# Binding a DUF2087 domain: backbone, nonpolar surface and charge

This site on a bacterial DUF2087 domain-containing protein poses a mixed chemical problem. An exposed loop offers backbone hydrogen bonds, while the neighboring helical surface sets aromatic and aliphatic side chains among acids and arginines. A binder has to cover the nonpolar groups without stranding the charged ones away from water or a partner.

Target sequence: MSKRKRKINISIFLDDTGKIVQIPVPNRTKIPVLSYLTSKFENDRIYSEKEINEIIDRWHTFGDYFILRRLLIDHRFLERTPNGANYWVVKKVDEKEGDRKWTEGNN

Starting minibinder, 87 residues: QSFYDDFIVEYDVYRGDEEDEDDEDGYFYKSKVKRSKKFKENPALPTELFDKAYDLFEKIKKKNRKKKRLTIILWFNKKGELFRLVQ

Modelled complex:
Amino acid sequence: MSKRKRKINISIFLDDTGKIVQIPVPNRTKIPVLSYLTSKFENDRIYSEKEINEIIDRWHTFGDYFILRRLLIDHRFLERTPNGANYWVVKKVDEKEGDRKWTEGNN
Amino acid sequence: QSFYDDFIVEYDVYRGDEEDEDDEDGYFYKSKVKRSKKFKENPALPTELFDKAYDLFEKIKKKNRKKKRLTIILWFNKKGELFRLVQ
């Protein structure tokens, strides 16, 4: 019955404006950083690759949005078409619907 | 023979000496893409290239888990072909 540890503190991977300054190697710390980055995208929107790159560029400092984008795909935070033309957030069915809602179909 | 590259991808990893397969705390890396301005302006073309670069980086990183420091430098030509690797 052990619970997971308390929230992983990712602040050592961020600068004082909230941009990612380095990428953790182990999944235990990497996943929270990627989840944080994913929170900058809208859950019910299709993005072009250029749009994804621009958002990632805003939230990291080292000029390599490609690696962050790939990690988001690998760890199933985002999905994309095989040719990379379209990206979208992988929906997790859970409590965190936030303020944004789906505008189509039922919840 | 042409050694000109359109970009260089450098991965610099700091790792502890833990033997666990998933060594988790306090390890991180930085990546830098140099001369990548062209690819940044043309993202559709370089995506497959950077995916290949990352695949290679992960393979090398996994093979060298015991090293405390690992630097991997990949050189790609303007056709997007890897032509030099240094670690």

Every structure and every change in binding described here comes from computation, not experiment. Each variant is made from the parent sequence, meaning the best design up to that point, and compared with it.

In the starting model, the binder's second strand pairs with the target loop through backbone hydrogen bonds, Y27 to target V25 and Y29 to target I23. The binder's second helix lies against the target helix that carries F66, I67 and R70.

## The second helix, the strand and the acidic loop

The first variant is E24L/Y54P. Binder E24, in an acidic loop, rests on target P26 and forms a salt bridge with R28, while Y54, in the second helix, lies against target I67, R70 and L71. By the score the variant is far inferior, and it cannot be placed reliably on the target. Proline probably disrupts the helix as well as removing the ring, though the lost charge may also matter.

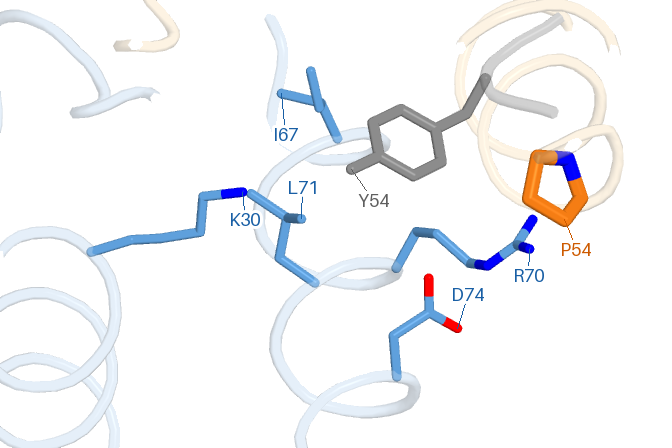
Y54P laid onto the parent's pose near target I67, R70 and L71, with the old side chain gray, the new one orange and target residues blue. Throughout, dashed lines are the polar contacts of just the one model drawn; some don't hold up in repeat predictions, and the text doesn't count them.

E21D/V33T shortens a binder loop residue with no steady partner and adds a hydroxyl at a strand position touching target D64. The result is about level with the parent sequence, which stays. D21 grazes target R28, and T33 hydrogen-bonds to target D64, including through backbone. The new bonds may only repay the cost of taking polar groups out of water.

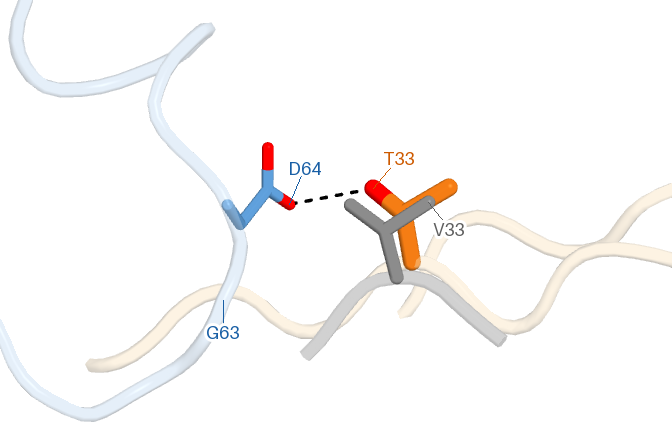
V33T beside target G63 and D64.

In D22L/D51E, binder D22 has no lasting contact to give up, whereas helix residue D51 forms salt bridges with target R70 and R80 and a backbone hydrogen bond with R70. This pair scores as far inferior, and its binding geometry is uncertain. Glutamate keeps the charge, so its extra length may be at fault, but so may a leucine in the polar loop.

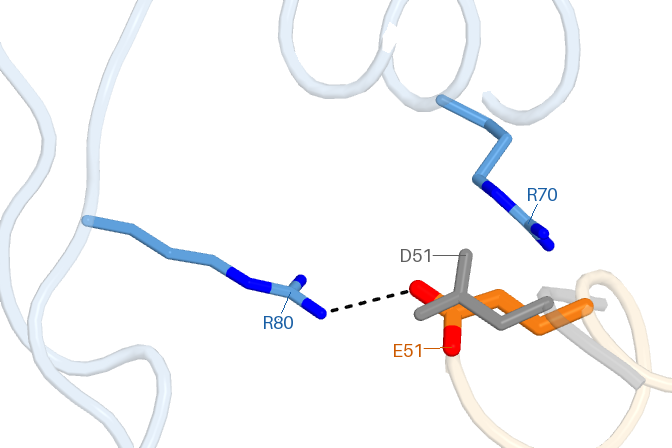
D51E with target R70 and R80.

Y29V/D51V/Y54V puts valine at both helix positions facing target R70 and at strand residue Y29, whose ring covers target I23, P24, V25 and I67. The variant is far inferior by the score, with no dependable pose. Valine is short, uncharged and a poor helix former, so several losses probably add together.

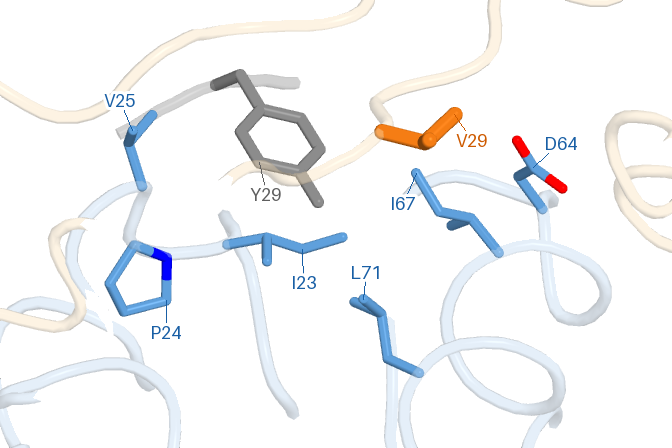
Y29V laid onto the parent's pose among target I23, P24, V25 and I67.

D22T/F50W changes the free loop position again and enlarges the binder helix residue that sits on target F66. The score ranks it inferior, and the model settles on no clear arrangement. The indole may be too bulky here, although its effect is not separated from that of the threonine.

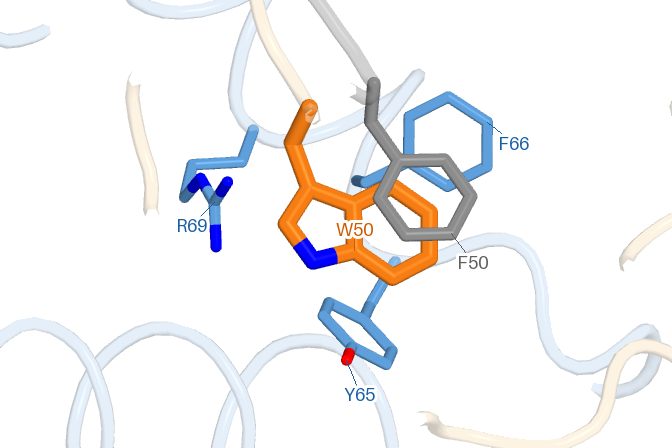
F50W near target Y65, F66 and R69.

Next comes Y11V/A44K/Y54N. Binder Y11, on the first strand, shares target I67 with Y54, while helix residue A44 has no steady contact. The combination proves far inferior by the score and yields no trustworthy complex. Removing both rings plausibly leaves the nonpolar surface around target I67 poorly covered.

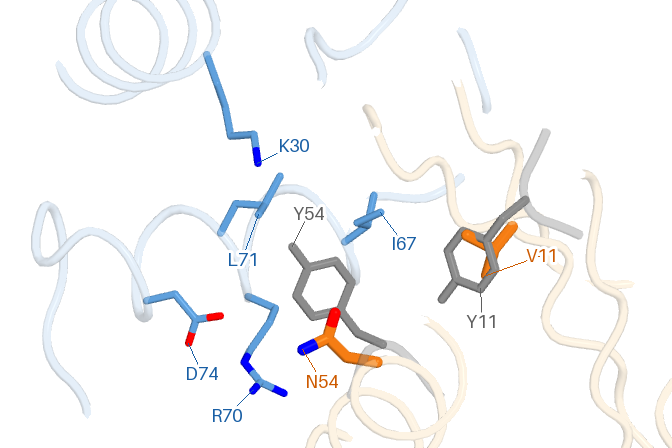
Y54N and Y11V laid onto the parent's pose, with target I67, R70 and L71.

D23E/Y27W alters a binder loop residue without a partner and the strand tyrosine that pairs with target V25 and lies over V25 and P26. The score is essentially unchanged, and neither mutation is kept. W27 retains the backbone bond and the packing on target V25, though not on P26. Backbone pairing may count for more here than which aromatic ring is present.

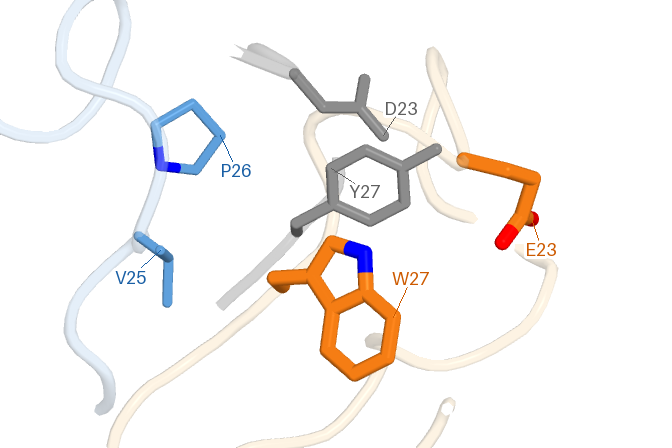
Y27W and D23E, with target V25 and P26.

E24K/D51Q reverses the binder charge facing target R28 and neutralizes the one facing target R70 and R80. It is inferior by the score, and its placement is unresolved. Losing acidic partners for these arginines is a reasonable explanation, with the share of each mutation unknown.

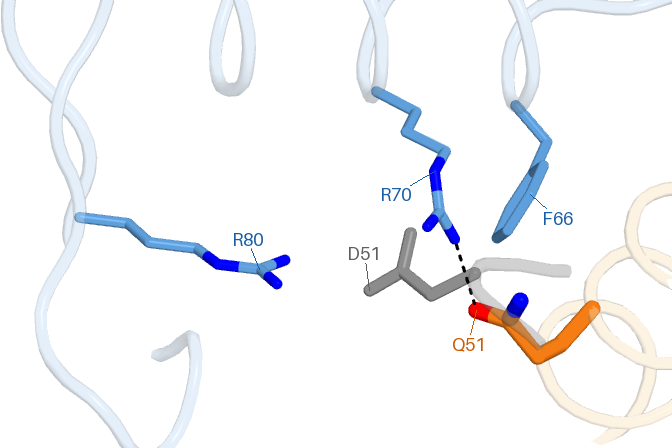
D51Q near target F66, R70 and R80.

With D22E/V33E, the unengaged loop acid grows longer, and the binder valine against target D64 becomes an acid too. This variant also comes out inferior by the score, without a credible docking. Since threonine is tolerated at position 33, repulsion from target D64 or greater length seems a likelier cause than polarity alone.

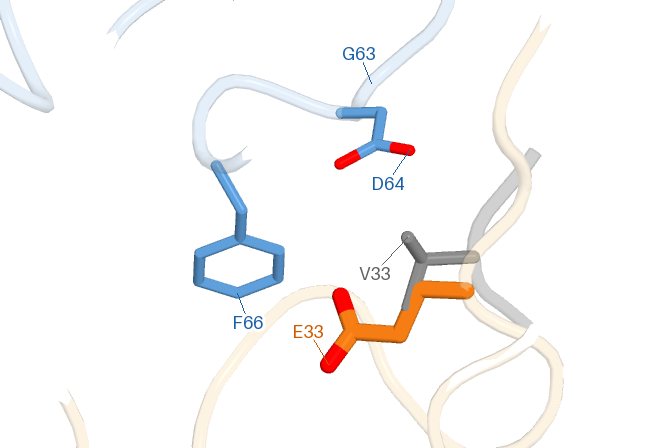
V33E beside target G63, D64 and F66.

S31H/D51W introduces rings at the strand serine that hydrogen-bonds to target D64 and at the helix aspartate that bridges target R70 and R80. It is inferior to the parent sequence by the score, and no contacts can be assigned with confidence. Every replacement of D51 so far accompanies a loss, which suggests that the short carboxylate matters, though it is never changed alone.

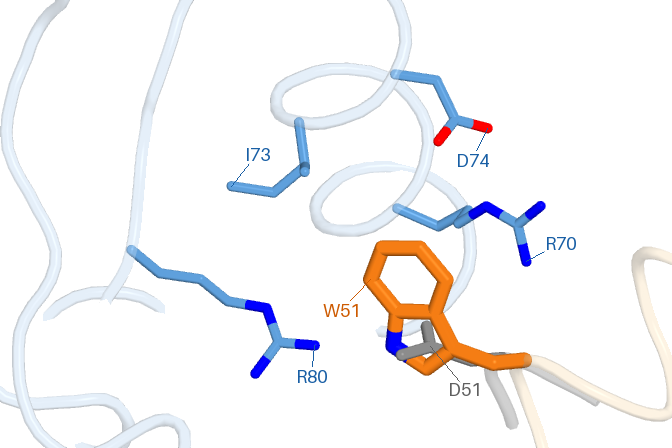
D51W among target R70, I73, D74 and R80.

F28L/K40R/D55G spans the binder: strand residue F28 touches target F13 and Q22, K40 in the first helix has no steady partner, and D55 in the second forms a salt bridge with target R70. The score places it far inferior, with no reliable pose. Glycine removes a charge and may loosen the helix, while leucine probably covers target F13 less well.

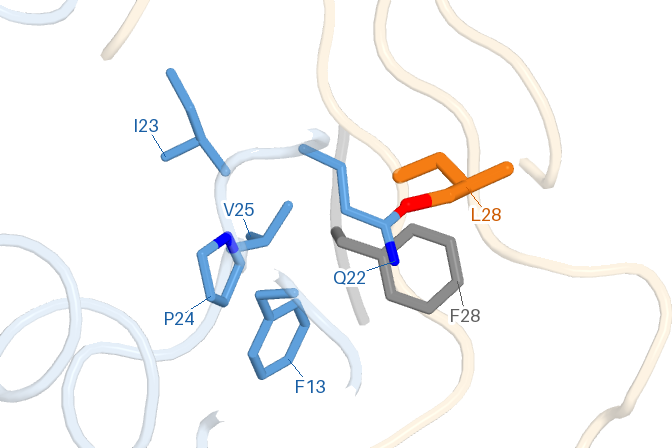
F28L near target F13, Q22 and P24.

## The start of the second helix and the middle of the strand

P43E/P46A replaces two prolines early in the binder's second helix. P43 only brushes target Y65, and P46 makes no steady contact. This variant is far superior by the score and becomes the parent sequence.

E43 hydrogen-bonds to target N53 and Y65, lies against Y65 and F66, and forms a salt bridge with R69, despite the nearby like charge of target E49. A46 meets target F66. Binder R35 now engages target Y65 and F66, and F50 reaches target I67. In exchange, binder Y11, T47 and D51 lose their respective interactions with target I67, E49 and R80. Restoring backbone amide hydrogens may regularize the helix while the new side chains extend the interface, but neither mutation can take sole credit.

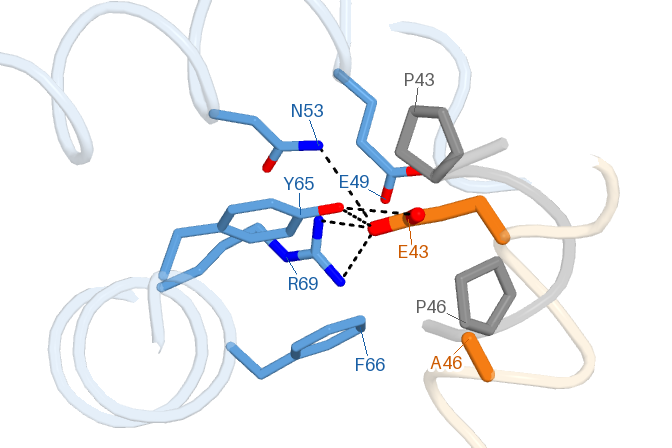
P43E and P46A with target E49, N53, Y65, F66 and R69.

In this parent, binder strand residue K30 lies along target V21 and Q22, and F50 contacts target F66, I67 and R70. K30L/F50M changes both, and by the score it is far inferior. The binder shifts: L30 merely skims target F62, D64 and I67, and M50 keeps only F66. Binder R35 gains a salt bridge with target D64, but Y27 loses its pairing with target V25 and F28 leaves target Q22. The lysine, the rigid ring or both may help hold the strand in position.

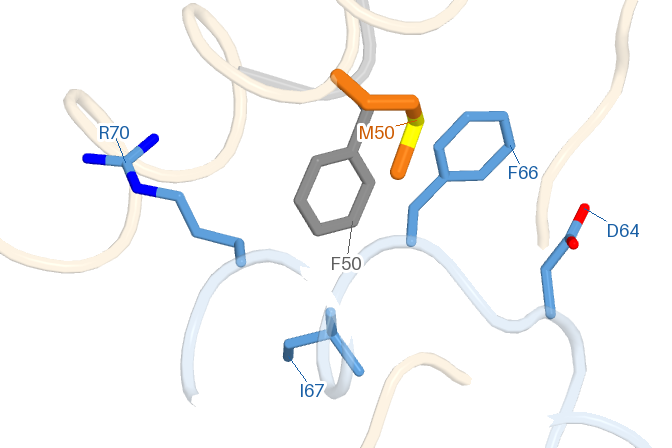
F50M near target D64, F66, I67 and R70.

S31Y/K61L enlarges the binder serine bonded to target D64 and removes the charge from a helix residue touching target V25. The pair is superior by the score and is carried forward. Y31 still hydrogen-bonds to target D64 and adds packing against F62 and I67, while L61 stays on target V25. Binder E24 settles against target R28, though V33 and E43 slip off target F66. The gain could come from the added ring or from giving a valine a fully nonpolar neighbor.

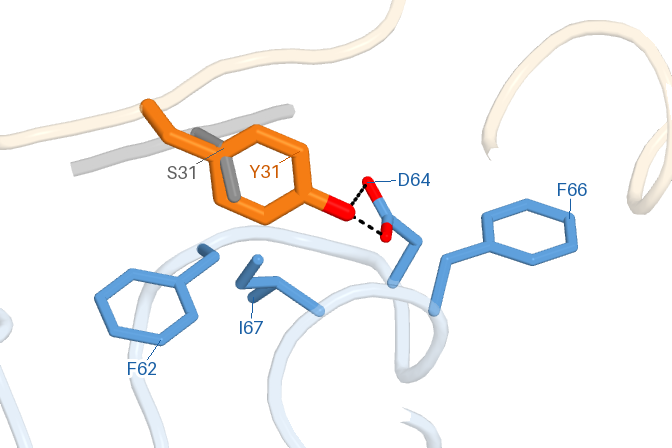
S31Y among target F62, D64, F66 and I67.

E24D/Y31S/K63E shortens the binder acid paired with target R28, withdraws the new ring from target F62 and I67, and reverses a helix charge that has no steady partner. The score rates this variant superior, making it the parent sequence. D24 gives up the salt bridge but fits against target P26, R28 and T29, with a backbone hydrogen bond to T29. S31 holds target D64, binder K30 reaches target F62, and V33 pairs with the backbone of target G63 and regains F66. Binder F50 loses touch with target R70.

The smaller side chains may let the loop and strand sit closer. Tyrosine at 31 is evidently dispensable in this setting, which hints, without proving it, that K61L contributes to the previous gain.

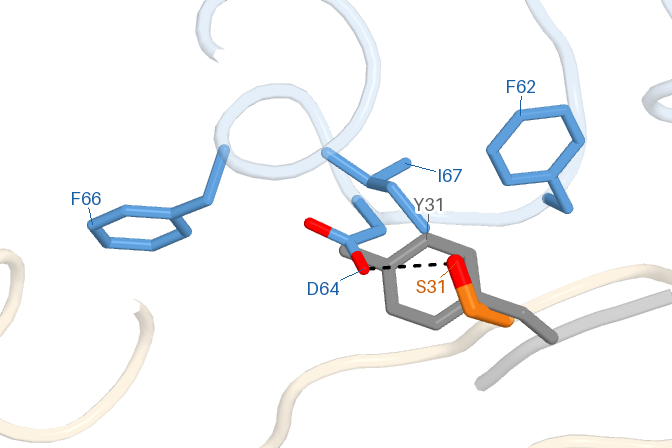
Y31S with target F62, D64, F66 and I67.

## Around target Y65, F66 and I67

Y11M/F50R changes a binder tyrosine that now scarcely reaches target I67 and the phenylalanine covering target F66 and I67. It ranks far inferior by the score, and no convincing complex emerges. A charge on this nonpolar patch is probably costly. Together with the tryptophan and methionine variants, this suggests that position 50 needs phenylalanine's shape as well as its hydrophobicity.

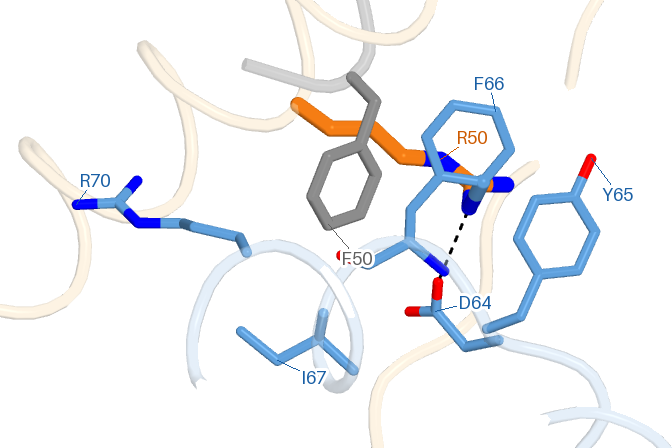
F50R near target F66, I67 and R70.

R35V/E43Y replaces both binder residues that hydrogen-bond to target Y65. Strand residue R35 also leans on target F66, and E43 sits close to target E49. The outcome is inferior by the score. V35 makes no steady contact, Y43 lies against target E49 and K50, and the strand loses its links from K30 to target F62 and from V33 to target G63. Any relief of repulsion apparently fails to offset releasing target Y65.

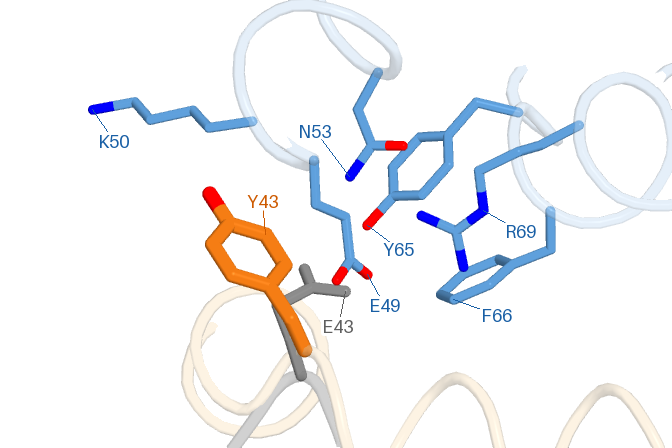
E43Y with target E49, K50, N53 and Y65.

K30V/E43L puts aliphatic side chains in place of the binder lysine on target Q22 and F62 and the glutamate bonded to target Y65. By the score, the variant is far inferior. V30 keeps only target F62, and L43 hardly reaches target N53 and Y65. The binder moves and its strand changes register, with G26 now pairing to target V25 in place of Y27, and F28 to target I23. Both variants that replace K30 disturb this pairing, so its long side chain may help set the register, although each carries another mutation.

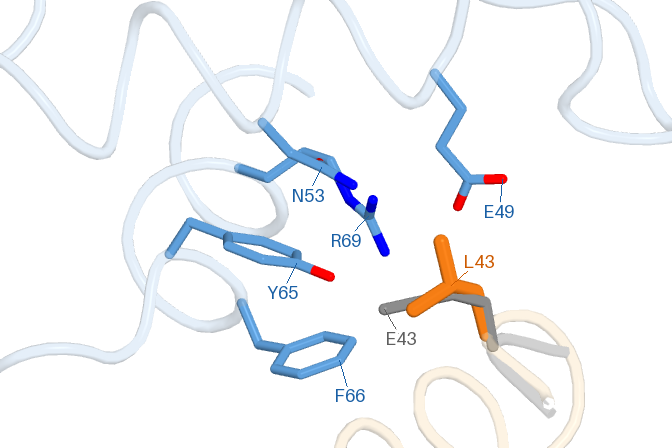
E43L near target E49, N53, Y65 and R69.

## The interface as a whole

The best design is the one produced by E24D/Y31S/K63E. It differs from the start by E24D/P43E/P46A/K61L/K63E, is far superior to it by the score, and has a confidently predicted interface.

Final sequence: QSFYDDFIVEYDVYRGDEEDEDDDDGYFYKSKVKRSKKFKENEALATELFDKAYDLFEKILKENRKKKRLTIILWFNKKGELFRLVQ

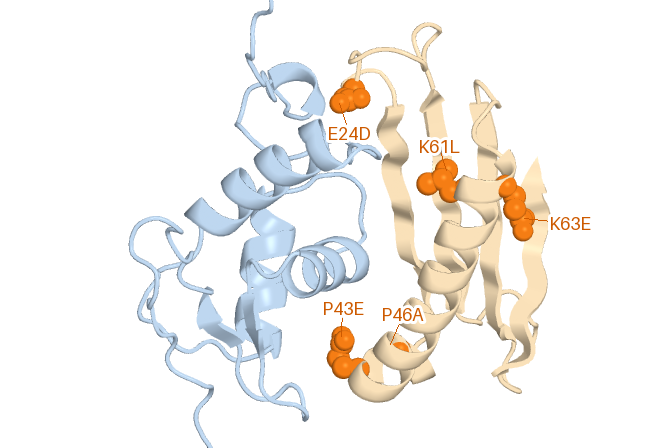
The final complex, with the target pale blue, the binder pale orange and side chains that differ from the start as orange spheres.

The predictions favor a binder strand held in register, with Y27, Y29 and V33 pairing to the backbone of target V25, I23 and G63. They favor aromatic side chains at binder positions 27 to 29, lysine at 30, and a hydroxyl at 31 for target D64. On the helix, F50 and Y54 cover the surface around target F66 and I67, with A46 beside them and L61 on target V25. Polar residues complete the modelled interface: R35 and E43 bond to target Y65, D51 and D55 pair with target R70, and D24 fits against target R28 and T29.

The predictions disfavor proline in the second helix, loss of the central aromatic rings, replacement of the acids facing target R70, an acid beside target D64, and hydrophobic substitutes at binder positions 30, 35 and 43. Because the mutations always come in combination, each preference remains an inference. Together they point to close aromatic packing in the middle of the site, with well-matched polar partners around it.